# Fitting a minibinder to a Gcp-like domain-containing protein

The surface this minibinder covered, on a bacterial Gcp-like domain-containing protein, was a largely hydrophobic stretch of helices bordered by loops. The binder, 66 residues long, brought three helices to it.

Target: MDLFLSAQDIQCITFGLVKDQTLFCEKTFDVPPENYLASLHTFLLEQSLSVSDIKRVFVVNGPGSFTASRVSVVIANTIAFTQQIGMVSIENPDRRPMRELMETVLQSKEQTFVVPAYDRPPNIT

Starting binder: PNTDERVWRLLELMVEVVLKYDERGGDGADDVVAAFQLLVEEKRNDGPPNLEDLERAVRIALSELD

All structures and outcomes were computed, with each change judged by how a model rated the predicted interface, and nothing was measured. Each round was built on and compared with the best design so far, the template.

## Round 1: D to S at position 4, M to I at position 14

In the binder's first helix, D4 grazed target S50, V51 and S52, while M14 lay against target V74. The pair was predicted to be tolerated. I14 added target T78, but without a gain the template stayed.

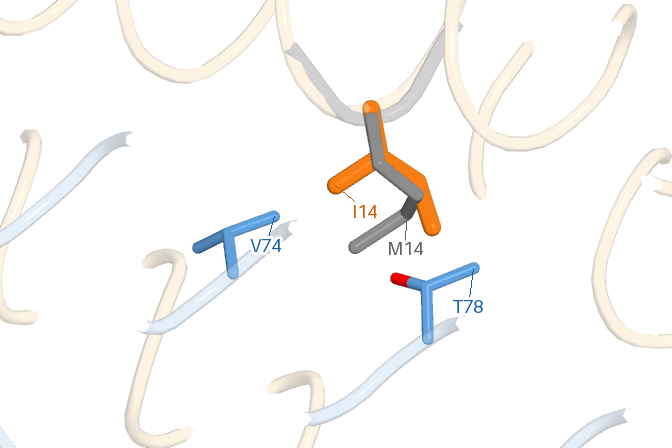
M to I at position 14, with the old side chain gray, the new orange, and target V74 and T78 blue. Here and below, any dashes link polar atoms that lie close in one sampled model; a bond that most other predictions lack is treated as absent in the text.

## Round 2: D to S at position 30, V to I at position 40

Binder loop residue D30 formed a salt bridge with target R70 and a hydrogen bond with Y118; second-helix V40 met target F81. The ranking held level. I40 kept its partner and S30 lost both polar bonds, suggesting they were dispensable.

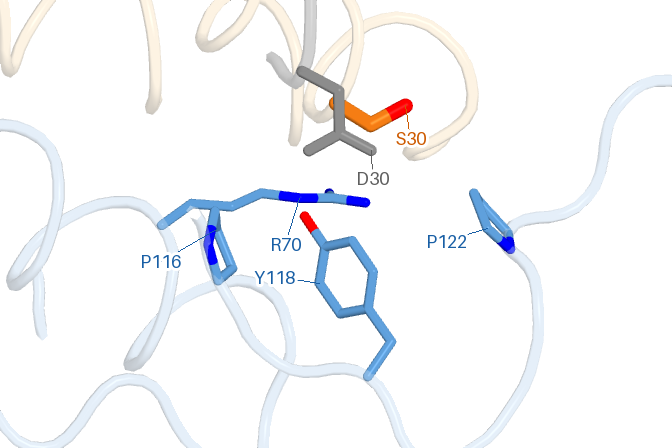
D to S at position 30, near target R70 and Y118.

## Round 3: D to N at position 4, D to L at position 27

Binder D4 sat at the interface's edge, and loop residue D27 had no steady partner. The design ranked about the same. Both replacements only brushed the target, perhaps too lightly to matter.

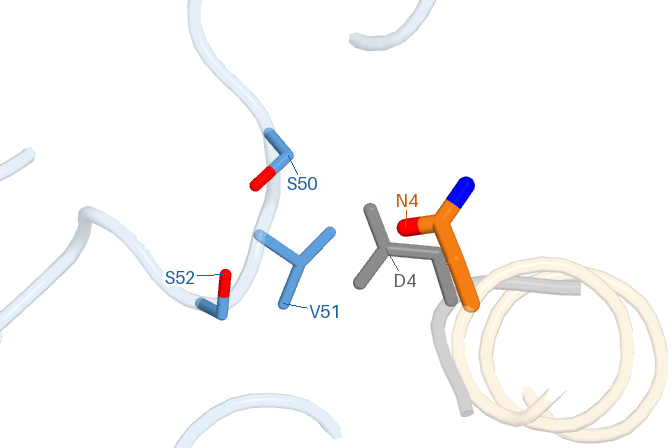
D to N at position 4, beside target S50, V51 and S52.

## Round 4: W to F at position 8, Q to R at position 37

Binder W8 spanned target L37, L40, H41, L44 and V51; second-helix Q37 rested on target F113. The outcome was neutral. The smaller F8 gave up target L40 and L44, while binder D4 gained a hydrogen bond to the target V51 backbone, possibly compensating.

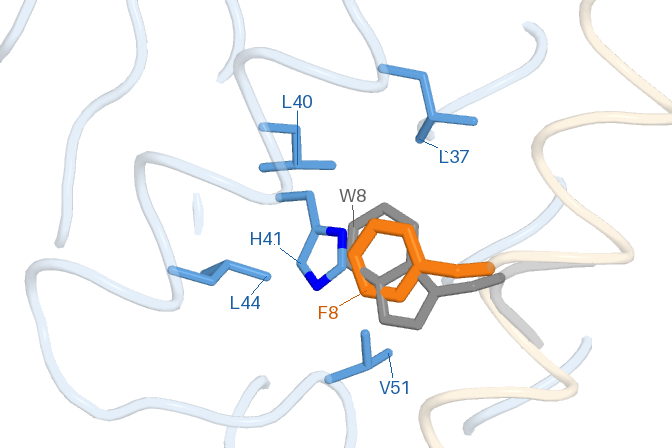
W to F at position 8, among target L37, H41 and V51.

## Round 5: V to A at position 15, F to Y at position 36

Binder V15 touched target L37, V71 and I75, and binder F36 reached target N77, T78, F81 and F113. Both changes were predicted to be tolerated. A15 merely skimmed target V74 and Y36 kept only N77, so the contacts did not explain the tie.

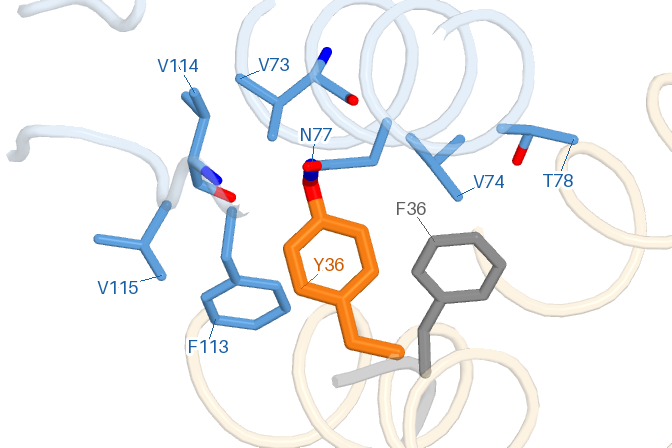
F to Y at position 36, near target N77, T78 and F113.

## Round 6: D to E at position 30, V to I at position 33, V to M at position 40

Binder D30, V33 and V40 engaged target R70 and Y118, F113, and F81, respectively. Again the rank barely moved. E30 kept the salt bridge but lost Y118, while I33 added target P116 and M40 added F113.

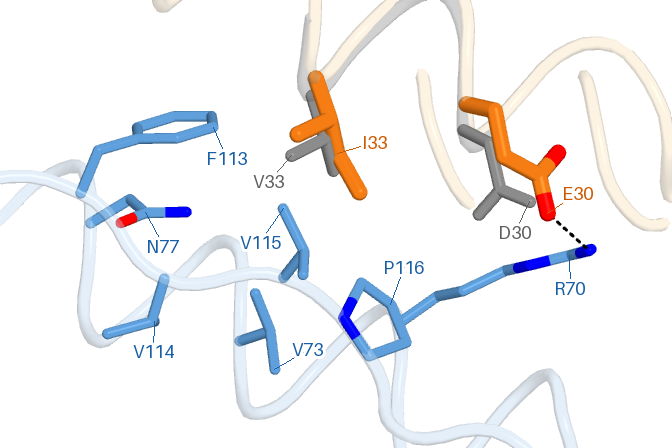
V to I at position 33 and D to E at position 30, near target R70, F113 and P116.

## Round 7: V to I at position 7, L to I at position 11, V to F at position 40

Binder V7 touched target V51 and T82, binder L11 lay among target L37, I75, T78 and I79, and binder V40 met only F81. This design ranked better and became the template. I7 kept its partners, I11 lost I79, and F40 spread across target N77, T78, F81 and F113. The ring plausibly filled space that isoleucine and methionine had not, though no change was tested alone.

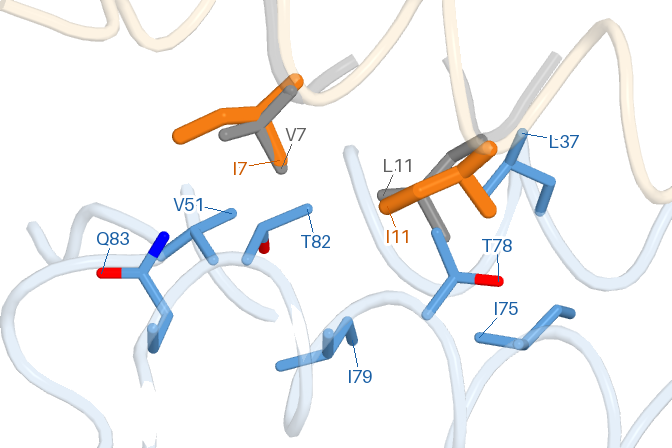
L to I at position 11 and V to I at position 7, facing target L37, V51, I75, T78 and T82.

## Round 8: I to E at position 7, L to Q at position 10

Binder I7 leaned on target V51 and T82, and binder L10 on T78. The pair was predicted to be severely damaging and was dropped. E7 hydrogen-bonded to target Q83 but left V51, Q10 hardly reached T78, and binder L51 lost T82. Polar groups probably paid a desolvation cost on this greasy patch.

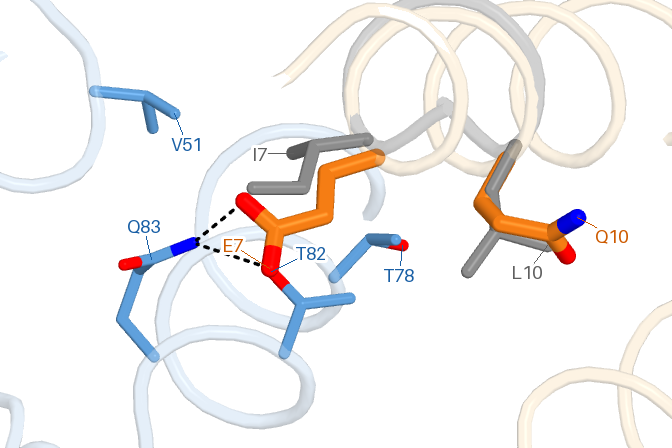
I to E at position 7 and L to Q at position 10, near target V51, T78, T82 and Q83.

## Round 9: V to I at position 18, E to Q at position 41

Binder V18 contacted target R70 and V74; second-helix E41 had no lasting contact. The design tied with the template, consistent with I18 keeping the same partners and Q41 finding none.

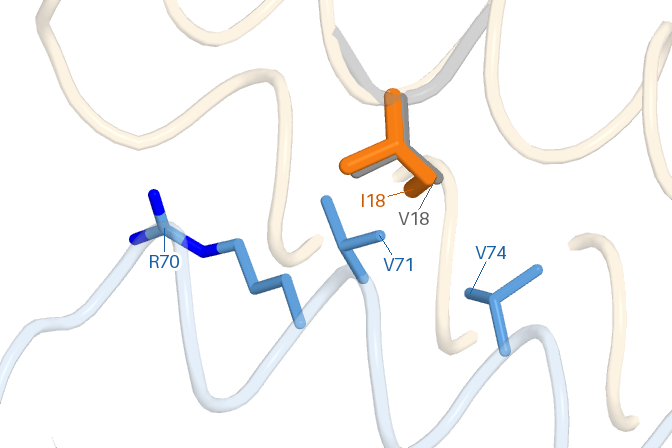
V to I at position 18, against target R70 and V74.

## Round 10: W to Y at position 8, L to I at position 10, Q to R at position 37

Binder W8 covered the patch around target L37, binder L10 met T78, and binder Q37 met F113. All three changes were predicted to be tolerated. Y8 behaved like the earlier phenylalanine, R37 kept F113, and I10 touched T78 only lightly while remaining nonpolar.

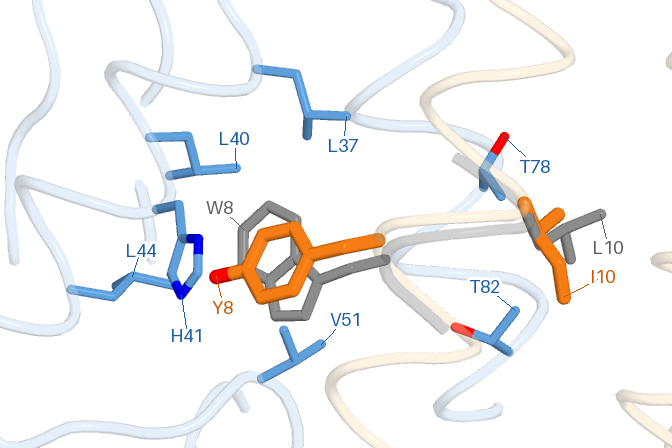
W to Y at position 8 and L to I at position 10, near target L37, H41, V51 and T78.

## Round 11: Q to V at position 37, R to W at position 44

In the binder's second helix, Q37 touched target F113 and R44 touched target F81. The rank was essentially unchanged. V37 kept F113 and W44 covered target A80, F81, Q84 and T112, but binder P49 lost Q84, perhaps offsetting the extra coverage.

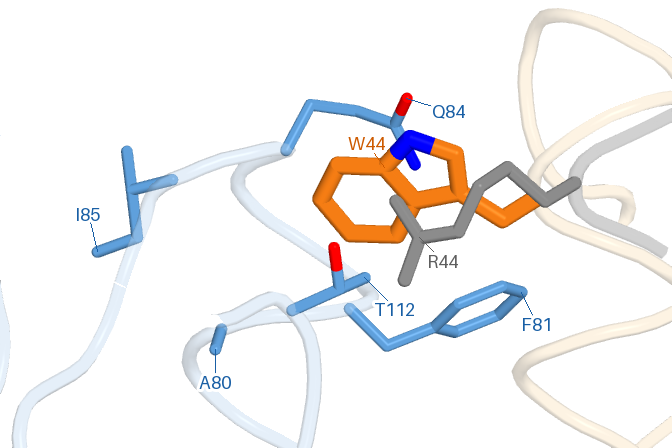
R to W at position 44, by target A80, F81, Q84 and T112.

## Round 12: W to F at position 8, A to E at position 29

Binder W8 still reached target L40 and L44, and loop residue A29 sat against target R70. The combination was predicted to be advantageous and became the template. F8 held target L37, H41 and V51, and binder D4 again bonded to the V51 backbone, as it had without benefit in round 4. E29 only grazed R70; charge attraction may have helped, but the contacts left the gain unexplained.

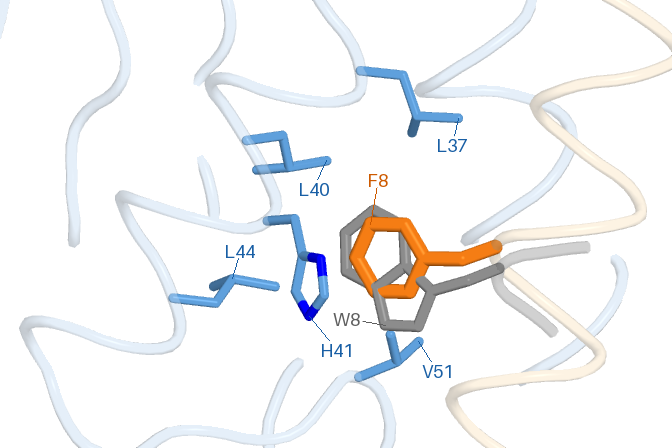
W to F at position 8, with target L37, L40, H41, L44 and V51.

## Round 13: Q to L at position 37, L to K at position 51

Binder Q37 lay on target F113, and third-helix L51 on target T82. The design ranked far worse and was discarded. The binder shifted: its K51 found no steady partner, its L37 moved to target P116, and its V33 lost target F113, V115 and P116. Since position 37 had accepted arginine and valine, the lysine was the likelier cause.

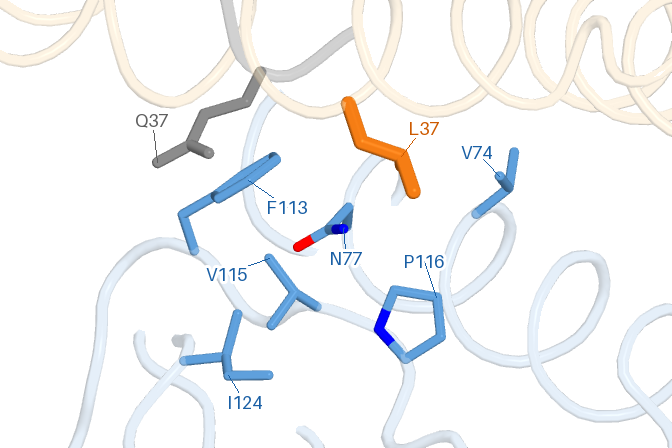
Q to L at position 37, near target F113 and P116.

## Round 14: F to V at position 8, V to A at position 18, Q to R at position 37

Binder F8 contacted target L37, H41 and V51, binder V18 touched R70, and binder Q37 touched F113. The set was predicted to be tolerated. V8 and A18 made only glancing contact, while binder D4 switched its hydrogen bonding to target S50 and S52. A ring at position 8 seemed optional.

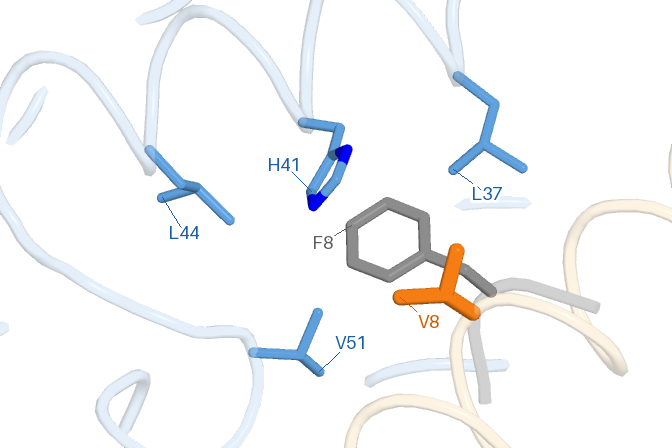
F to V at position 8, near target L37, H41 and V51.

## Round 15: D to F at position 22, E to K at position 29

In the first helix, binder D22 hydrogen-bonded to target T67 and paired with R70, which binder E29 skimmed. The ranking stayed put. F22 settled against target F66 and R70, perhaps replacing polar bonds with ring contacts. K29 made no steady contact, and the tolerated charge reversal argued against an essential acid there.

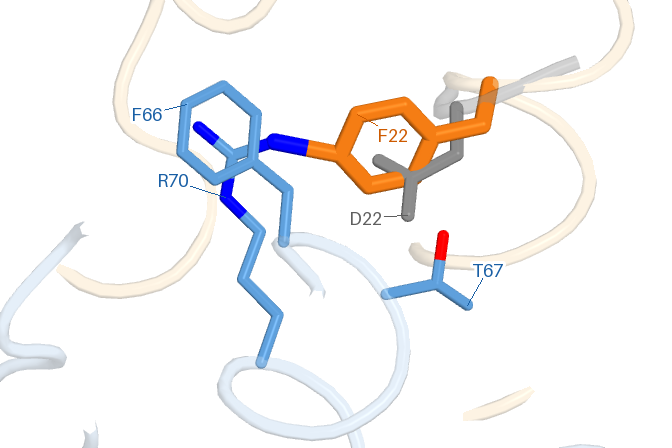
D to F at position 22, by target F66, T67 and R70.

## Round 16: L to Y at position 10, D to L at position 30

Binder L10 rested on target T78, while binder D30 by now had no steady partner. This pair ranked far worse and was not kept. Y10 moved to target T82, binder M14 lost V74 and T78, and L30 stayed free. The bulky ring may have unseated the first helix, though an effect of leucine on the loop could not be excluded.

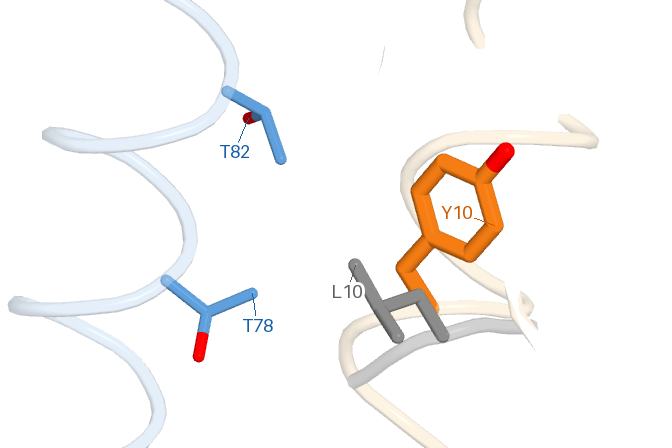
L to Y at position 10, beside target T78 and T82.

## Round 17: D to E at position 4, E to S at position 12

Binder D4 touched target S50 and V51, bonding to the latter's backbone; binder E12 brushed target L37. The design ranked better and took over as template. Both replacements kept those contacts, and the binder's G26 backbone gained a hydrogen bond to target R70. That distant bond may have helped, but neither change could be credited alone.

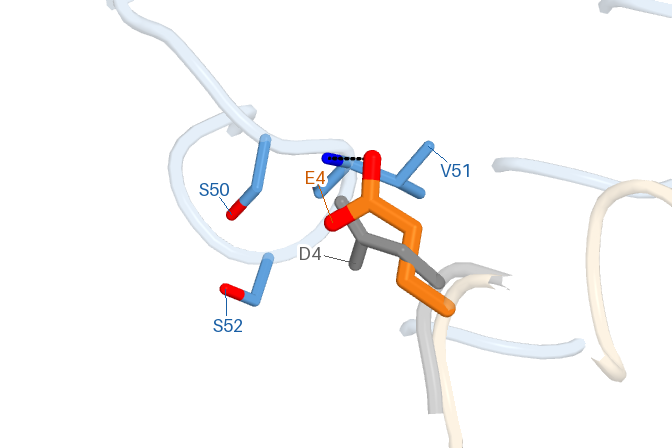
D to E at position 4, against target S50 and V51.

## Round 18: E to T at position 4, D to Q at position 27

Binder E4 held the target V51 backbone, and binder D27 now lay against target F66. The result was a tie. T4 lost the hydrogen bond and Q27 only skimmed target F66 and R70, so neither original contact looked essential.

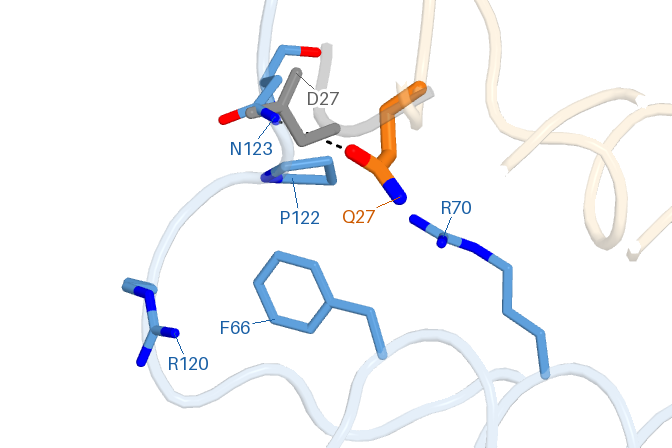
D to Q at position 27, near target F66 and R70.

## Round 19: E to A at position 29, Q to R at position 37

Binder E29 had no lasting partner, and binder Q37 touched target F113. Both changes were predicted to be tolerated, leaving the template in place. A29 returned to target R70, R37 kept F113, and binder D30 regained its bond to Y118, another sign of an adaptable loop.

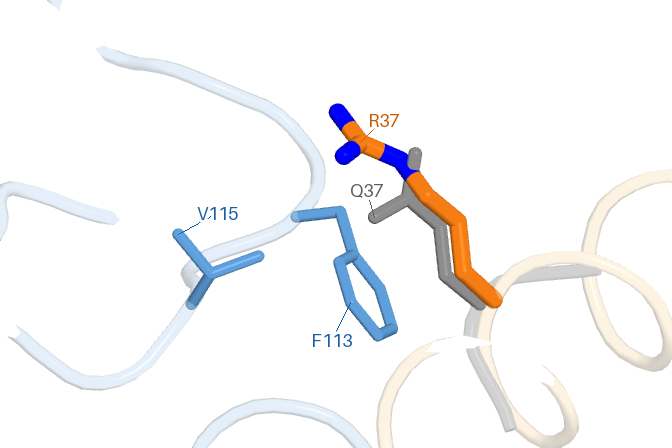
Q to R at position 37, near target F113 and V115.

## The final design

The best design was the round 17 template, which ranked far better than the start and had a confidently predicted interface. It carried E4, I7, F8, I11, S12, E29 and F40.

Final binder: PNTEERIFRLISLMVEVVLKYDERGGDGEDDVVAAFQLLFEEKRNDGPPNLEDLERAVRIALSELD

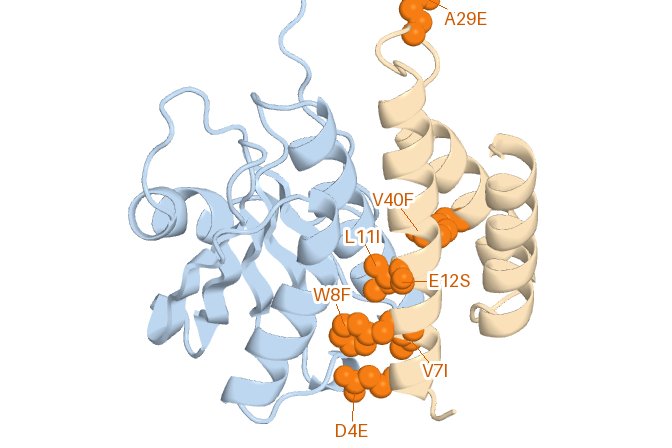
The final complex, with the target pale blue, the binder pale orange and changed side chains as orange spheres.

## What this target wants

The predictions favored nonpolar coverage of the target helix bearing V74, I75, T78, F81 and T82. Aliphatic side chains at binder positions 7, 10, 11, 14 and 51 carried that interface, joined by phenylalanine at 40 against target N77, T78 and F81. Binder position 8 accepted several nonpolar sizes beside target L37.

The rim was more forgiving. Acidic binder residues D22 and D31 paired with target R70 in the final model, and E4 bonded to the V51 backbone, but positions 4, 22 and 29 all accepted other chemistry.

The predictions disfavored disturbing the binder around target T78 and T82. Every large loss involved a charged, polar or bulky replacement at binder position 7, 10 or 51, although each came paired with another change.